Q: The binder is a nanobody, numbered sequentially along the chain shown. What is its target?
Target sequence: MTTSATFSSAHRLHNPSRDEEWNRAVFGKCNNPHGHGHTYGLEVTVEGPIDPEKGWVLDFSELKKIVSERIVKKCDCRNLNTDVDFLEGAIPTAEILAIRFWDELAPRVAPGRLVELVLHETERNKVVYRGGA
Starting nanobody: DVQLQESGGGLVQAGGSLRLSCAASGSISSIEYMGWWRQAPGKEREFVARISRKGTTYLADSVKGRFTISIDSAENTLALQMNRLKPEDTAVYYCFALSSRAYWGQGTQVTVSS

Modelled complex:
Amino acid sequence: MTTSATFSSAHRLHNPSRDEEWNRAVFGKCNNPHGHGHTYGLEVTVEGPIDPEKGWVLDFSELKKIVSERIVKKCDCRNLNTDVDFLEGAIPTAEILAIRFWDELAPRVAPGRLVELVLHETERNKVVYRGGA
Amino acid sequence: DVQLQESGGGLVQAGGSLRLSCAASGSISSIEYMGWWRQAPGKEREFVARISRKGTTYLADSVKGRFTISIDSAENTLALQMNRLKPEDTAVYYCFALSSRAYWGQGTQVTVSS
Repeated sequence: MTTSATFSSAHRLHNPSRDEEWNRAVFGKCNNPHGHGHTYGLEVTVEGPIDPEKGWVLDFSELKKIVSERIVKKCDCRNLNTDVDFLEGAIPTAEILAIRFWDELAPRVAPGRLVELVLHETERNKVVYRGGA
Repeated sequence: DVQLQESGGGLVQAGGSLRLSCAASGSISSIEYMGWWRQAPGKEREFVARISRKGTTYLADSVKGRFTISIDSAENTLALQMNRLKPEDTAVYYCFALSSRAYWGQGTQVTVSS
């Protein structure tokens, strides 16, 4: 099953372990000290039946609730560099966001299997992540 | 914040046993669930087992009857007893903890030789 959500967040791409020249060269305008915003699209695909006798039932409404509570509500209208607990210490690139979102969602949908995350940062930037190599 | 440290991994013959441990420290009073995931080379992470604060357990079908999950509340240590190990159990085993956010350990290698 697949659910989708959107949220709007601010971020700055900045590596504090490197100097200003390195950061400007690597991140360009995304290193602006005042940050910038995106409206992200997130698609979450989960596979596998849930055994009701074991107390594990996951349907579309539960998946939507998990994504909303654990990702959207924490990120929407927030600064990804400072305001999101599971992003502490991370450079909030789309790639790192996808990895961190997977880490938050996968254990919550178990024993269902989190198959794929698709994170749209812009029309031209998307990341597909499947929890592994 | 919660810190997780796995131990007890190693090399074992098929049919053998291992006991994995995960020590939790930091803000552990807010943890609702703890458990184990595993990842074989070139594969996605796979759920193994979890235990709630009240001791309710759930194990993946592939490990039922062979693995037992437990927690020592006095030492804040999660354990996974793995019996009758098979080569397909070879993986890096990750401890996890769930509170308002998810926490993951660094992993411990388990290798089961045929």

A: The target is a bacterial 6-carboxy-5,6,7,8-tetrahydropterin synthase, or possibly one domain of it. Enzymes of this family help make queuosine, a modified tRNA base.

Q: What does the site on the target look like?

A: It is mixed. The target's W102, A106, P107 and A110 offer nonpolar surface, flanked by basic R70, K74, R108 and R113 and acidic D85, D103 and E104. In the starting model, the nanobody's framework residues W37, F47 and W104 cover much of the nonpolar part, while its E44 and R45 form salt bridges with the target's R113 and D103. Its CDR3 lies along P107, R108 and D85. Structures and effects alike are computed by a structure prediction model, and no experiment has confirmed them.

Q: Take L98E first, in CDR3. The nanobody's L98 rests on the target's P107 and R108. What does glutamate do there?

A: It is predicted to diminish binding, so the starting design stays the best design so far. The model finds no reliable placement for this variant. A likely reason is that glutamate gives up leucine's nonpolar contact with P107.

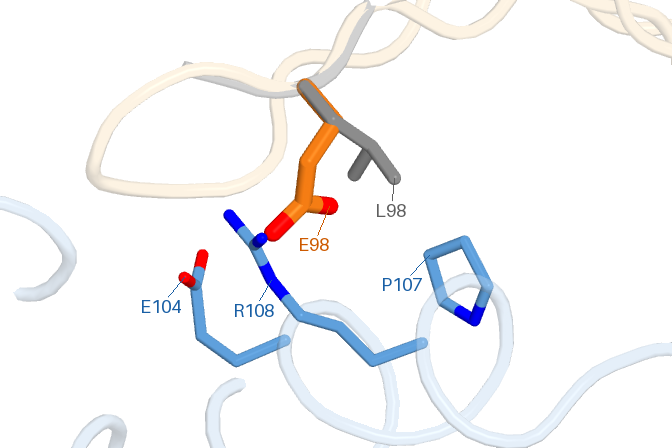
L98E, with the old side chain in gray, the new one in orange and the target's E104, P107 and R108 in blue, laid onto the earlier design's pose. In every panel, a dashed line is a polar contact in that particular model; some don't hold up in repeat predictions, and the text doesn't count them.

Q: What if L98E comes together with Y58S in CDR2 and F96I and S100K in CDR3?

A: This combination brings a large predicted gain and becomes the best design so far. E98 now forms a salt bridge with the target's R70, an attraction of opposite charges that leucine could not offer. I96 still rests on P107, K100 keeps its backbone hydrogen bonds to R70 and K74, and S58 only skims P111, which Y58 had covered. The framework's E44 and R45 also pick up contacts with the target's Y129, R130 and G131. The four replacements arrive together, so none can claim the gain.

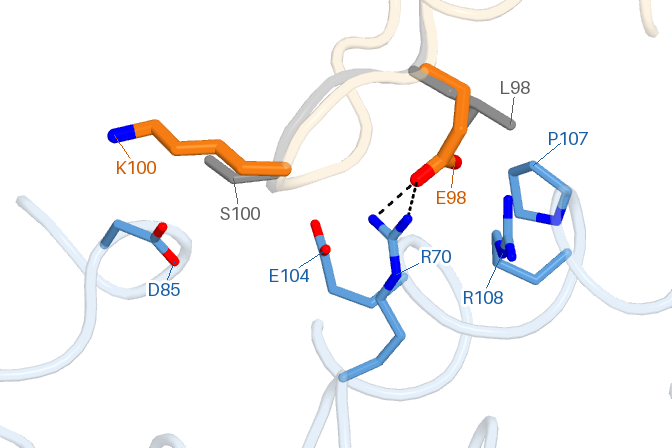
S100K and L98E beside the target's R70, D85, E104, P107 and R108.

Q: On that design, consider Y33I in CDR1, S58Y in CDR2, and E98P and A102S in CDR3.

A: A large predicted loss follows, and the variant is dropped. Before the change, E98 holds R70 and A102 lies against the target's E104, with a backbone hydrogen bond to it; afterwards the model settles on no dependable interface. Uncharged proline cannot keep the salt bridge, which may contribute, but the four effects are not separated.

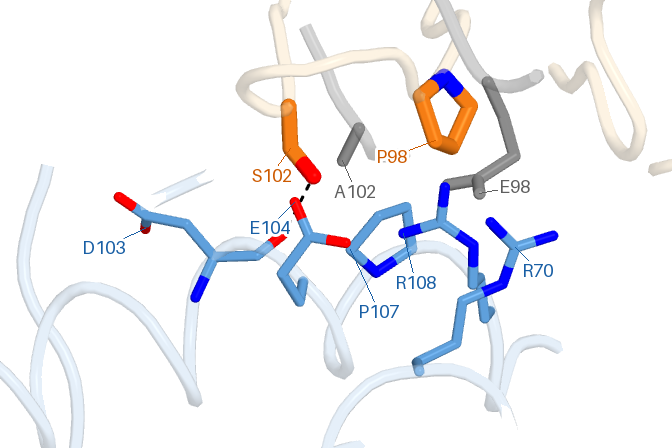
E98P and A102S beside the target's R70, D103, E104, P107 and R108.

Q: And Y33R, K54S, S58Y and E98P together?

A: Binding is again predicted to diminish greatly, and the best design so far is unchanged. K54 had no steady partner on the target, and Y33 only grazed R108. Arginine at 33 would bring positive charge towards that already positive residue, a plausible handicap, though E98P also removes the salt bridge. The blame cannot be divided.

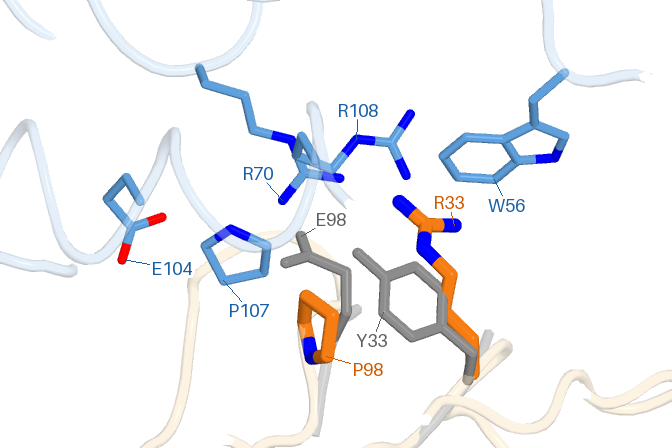
Y33R and E98P beside the target's W56, R70, E104, P107 and R108, laid onto the earlier design's pose.

Q: E98Q is a narrower test: similar size, no charge. How does it fare?

A: It costs a great deal of predicted binding, and E98 stays. Glutamine is polar but cannot form the salt bridge with the target's R70. As the only replacement, it suggests that the negative charge matters in this design.

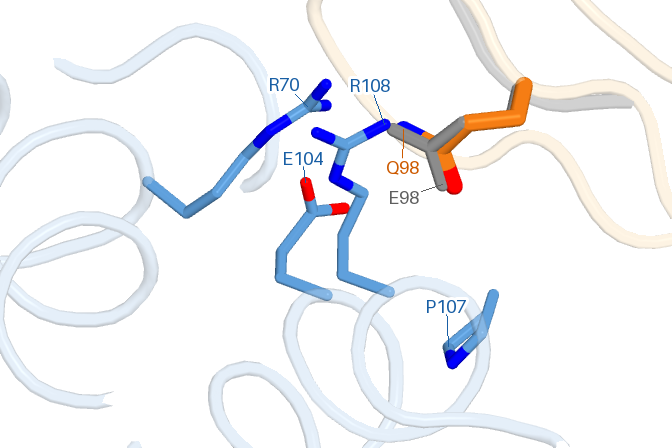
E98Q beside the target's R70, E104, P107 and R108, laid onto the earlier design's pose.

Q: CDR1 has an acid too: the nanobody's E32 forms a salt bridge with the target's R108. What about E32A?

A: The predicted loss is large, and E32 is kept. Alanine is small and uncharged, so it cannot pair with R108; losing that attraction is the likely reason the model no longer finds a trustworthy pose.

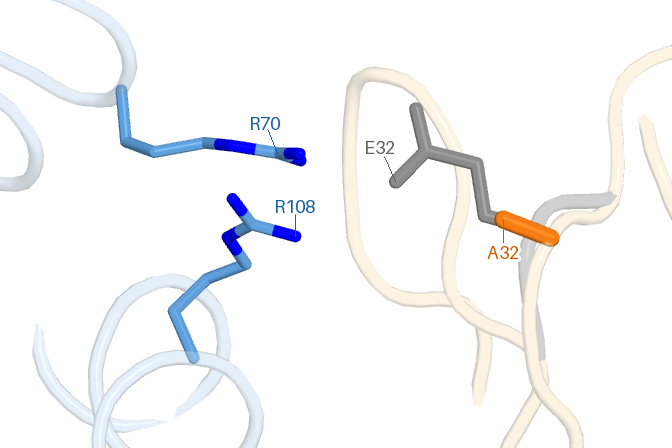
E32A beside the target's R70 and R108, laid onto the earlier design's pose.

Q: In CDR2, the side chain of R50 hydrogen-bonds to the backbone of the target's A110. What does R50K change?

A: It is predicted to boost binding and is carried forward. Lysine keeps both the positive charge and the hydrogen bond to A110's backbone. The listed contacts are the same before and after, so they do not explain the gain.

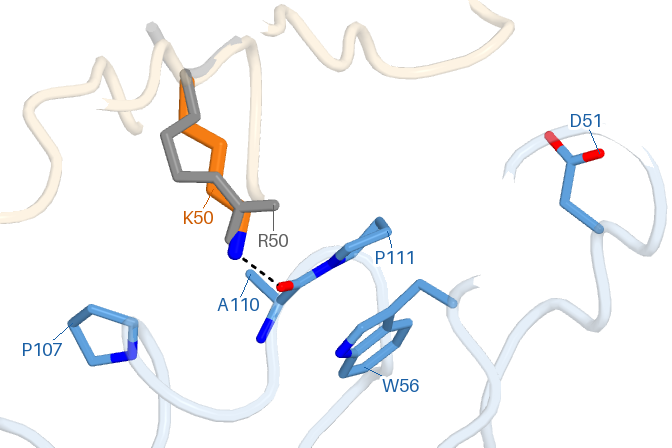
R50K beside the target's D51, W56, P107, A110 and P111.

Q: Now Y33W in CDR1 with I96Y, S99P and R101I in CDR3. The nanobody's R101 lies on the target's D85 and F86 and hydrogen-bonds to D85's backbone.

A: This variant suffers a large predicted loss and is set aside. I96 had rested on P107, and S99 had made a backbone hydrogen bond to R70; no confident arrangement replaces them. Isoleucine's side chain cannot make R101's hydrogen bond, but the grouped replacements leave the main cause open.

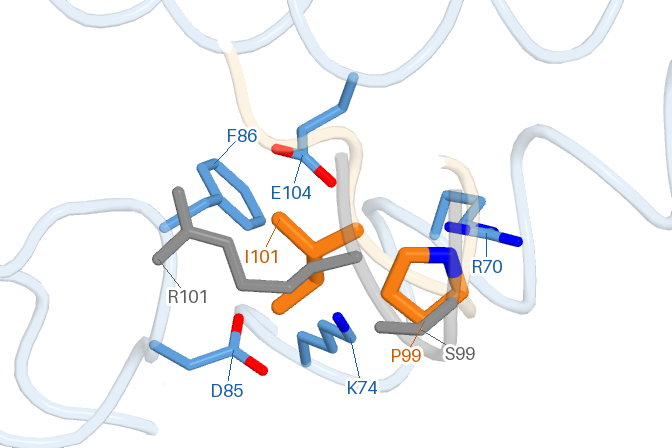
S99P and R101I beside the target's R70, K74, D85, F86 and E104, laid onto the earlier design's pose.

Q: What about S99T alone?

A: Predicted binding is essentially unchanged, so S99 stays. Threonine is also small and polar, and the contact here is a backbone hydrogen bond to the target's R70, which survives. That probably explains the tolerance.

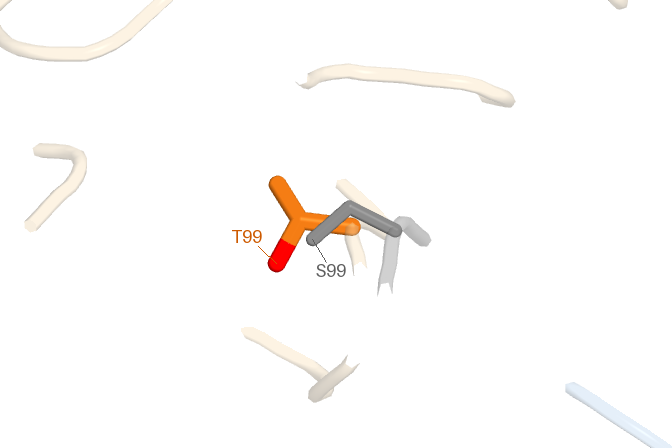
S99T, with no target residue close enough to be drawn.

Q: And R101W alone?

A: A large predicted loss, so R101 remains. The arginine's contacts with D85 and F86 give way to a placement the model does not trust. Tryptophan's bulky aromatic side chain may simply suit this spot poorly.

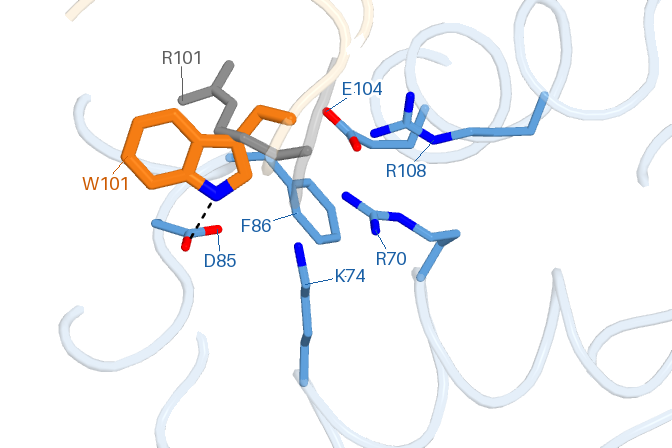
R101W beside the target's R70, K74, D85, F86, E104 and R108.

Q: Next come E32A, Y33W, K50R and K100Y, with K50R restoring the earlier arginine.

A: Together they are predicted to diminish binding severely, and none is kept. K50 had reached A110's backbone, and K100 had made backbone hydrogen bonds to R70 and K74; no reliable pose preserves either. E32A removes a negative charge near a basic part of the target, a possible factor, but this variant cannot isolate it.

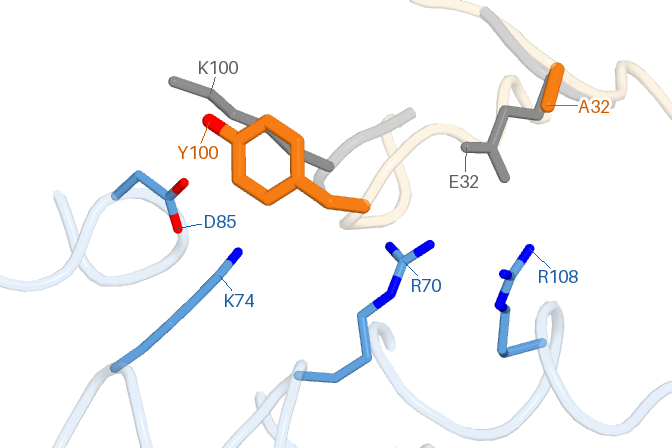
E32A and K100Y beside the target's R70, K74, D85 and R108, laid onto the earlier design's pose.

Q: Does R101Y, aromatic but able to hydrogen-bond, behave differently?

A: Its predicted loss is also large, and R101 stays. Yet here the model does show contacts: Y101 lies on the target's K74, D85 and F86 and hydrogen-bonds to D85. S99 gains a backbone hydrogen bond to R108, while E98 loses its salt bridge with R70. These contacts do not clearly account for so large a drop.

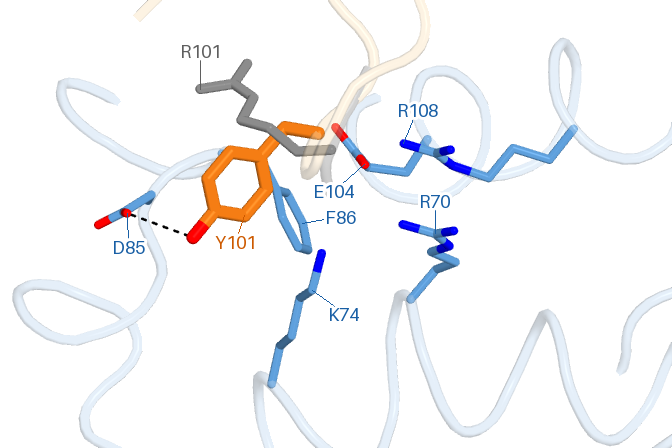
R101Y beside the target's R70, K74, D85, F86, E104 and R108.

Q: Consider K50L and S58W in CDR2 with E98H and K100D in CDR3.

A: Predicted binding falls sharply, and the best design so far holds. Leucine's side chain cannot make K50's hydrogen bond to A110's backbone, and histidine gives up E98's negative charge near R70. Either could matter, but the grouped changes and the lack of a confident pose prevent a finer verdict.

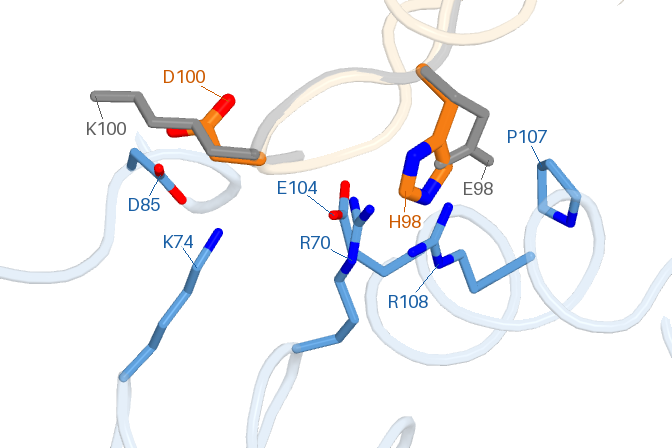
E98H and K100D beside the target's R70, K74, D85, E104, P107 and R108, laid onto the earlier design's pose.

Q: What does R101P do, with a compact side chain that cannot hydrogen-bond?

A: Predicted binding stays about level, so the replacement is not adopted. P101 still lies on D85 and F86, which may offset the lost hydrogen bond. Elsewhere E98 releases R70 and E32 takes up a salt bridge with it, while K50 reaches P107's backbone.

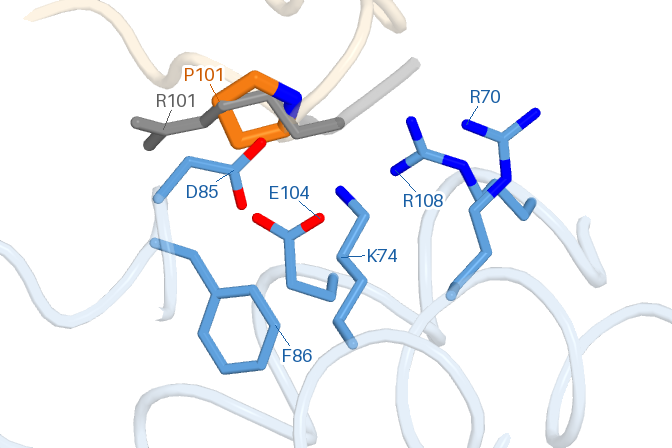
R101P beside the target's R70, K74, D85, F86, E104 and R108.

Q: The nanobody's A102, in CDR3, touches the target's E104. What about A102V?

A: It brings a predicted gain and becomes the best design so far. V102 keeps the backbone hydrogen bond and contact with E104, and now also covers P107 and R108. The larger nonpolar side chain probably helps by filling more of this surface. E32 replaces E98 as R70's salt-bridge partner, and S99's backbone hydrogen bond moves from R70 to R108.

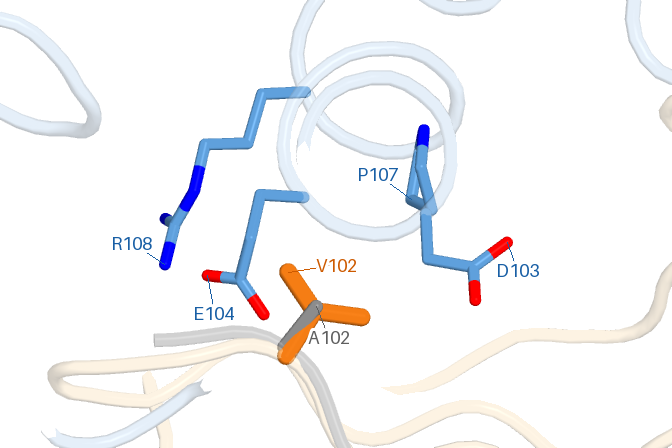
A102V beside the target's D103, E104, P107 and R108.

Q: With E98 now resting on P107 and R108 instead of pairing with R70, what does E98P do?

A: It is predicted to diminish binding, so E98 remains. Proline scarcely reaches P107 or R108, and that lost contact is a likely reason. Other contacts shift both ways: E32 pairs with R108, but K50 loses its hydrogen bond to P107's backbone.

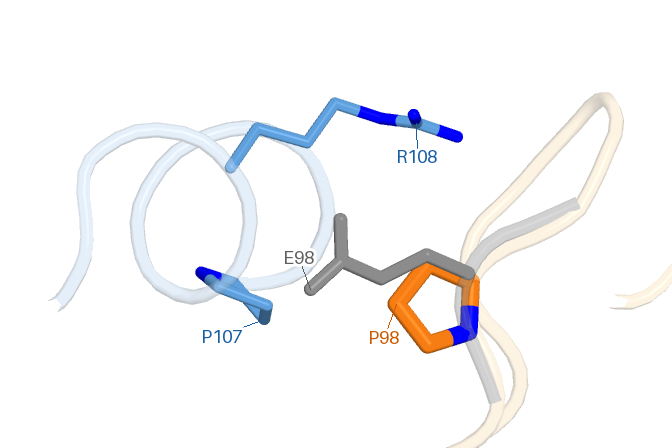
E98P beside the target's P107 and R108.

Q: And S58T, E98H, S99H and R101W together?

A: The predicted loss is large, and the best design so far is retained. No dependable pose keeps the contacts of E98, S99 or R101. R101W was harmful alone in an earlier background, so it may contribute here, but its share is not isolated.

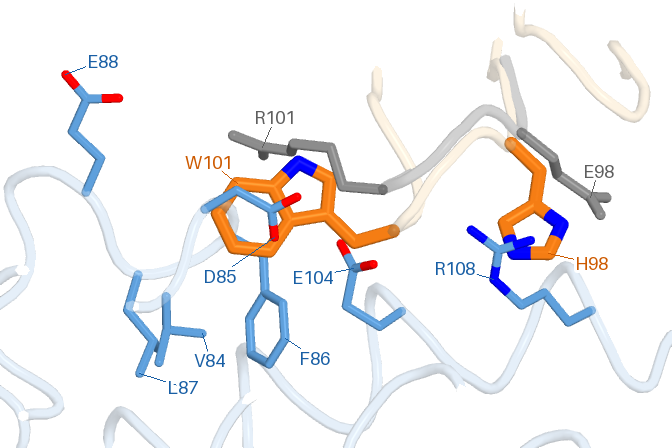
E98H and R101W beside the target's V84, D85, F86, L87, E88, E104 and R108, laid onto the earlier design's pose.

Q: Which design ends up best?

A: The one carrying Y58S, F96I, L98E, S100K, R50K and A102V, with a large predicted gain over the start.
Final nanobody: DVQLQESGGGLVQAGGSLRLSCAASGSISSIEYMGWWRQAPGKEREFVAKISRKGTTSLADSVKGRFTISIDSAENTLALQMNRLKPEDTAVYYCIAESKRVYWGQGTQVTVSS

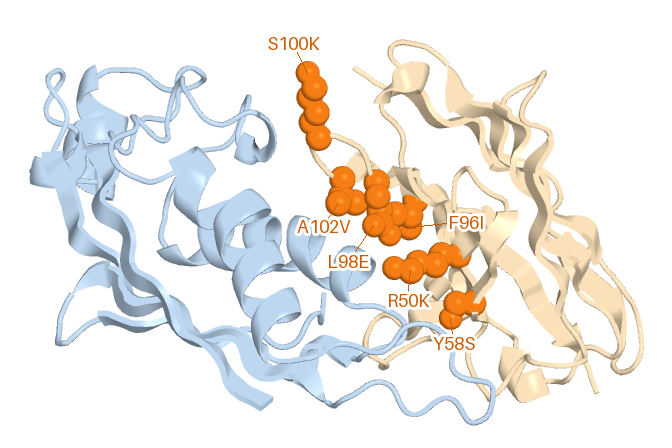
The whole final complex, with the target in pale blue, the nanobody in pale orange and the side chains that differ from the start as orange spheres.

Q: What, then, does this target want from a binder?

A: The predictions favor nonpolar cover over the target's W102, P107 and A110, supplied by the nanobody's W37, F47, W104 and I96, with E44 and R45 pairing with R113 and D103. Those framework residues were never varied, so their value is inferred from contacts alone.

Near the target's R70 and R108, the predictions favor acids at 32 and 98. Removing either charge alone is costly, yet L98E also loses when introduced alone into the start, so its benefit depends on its surroundings. At 102, valine's nonpolar bulk is favored over alanine. At 50, lysine is favored over arginine, for reasons the contacts do not show.

Position 101 accepts arginine or proline against D85 and F86, but tryptophan and tyrosine are best avoided. Position 99 tolerates serine or threonine, consistent with its backbone contact. Serine at 58, isoleucine at 96 and lysine at 100 belong to a favorable combination, but their separate merits remain unknown.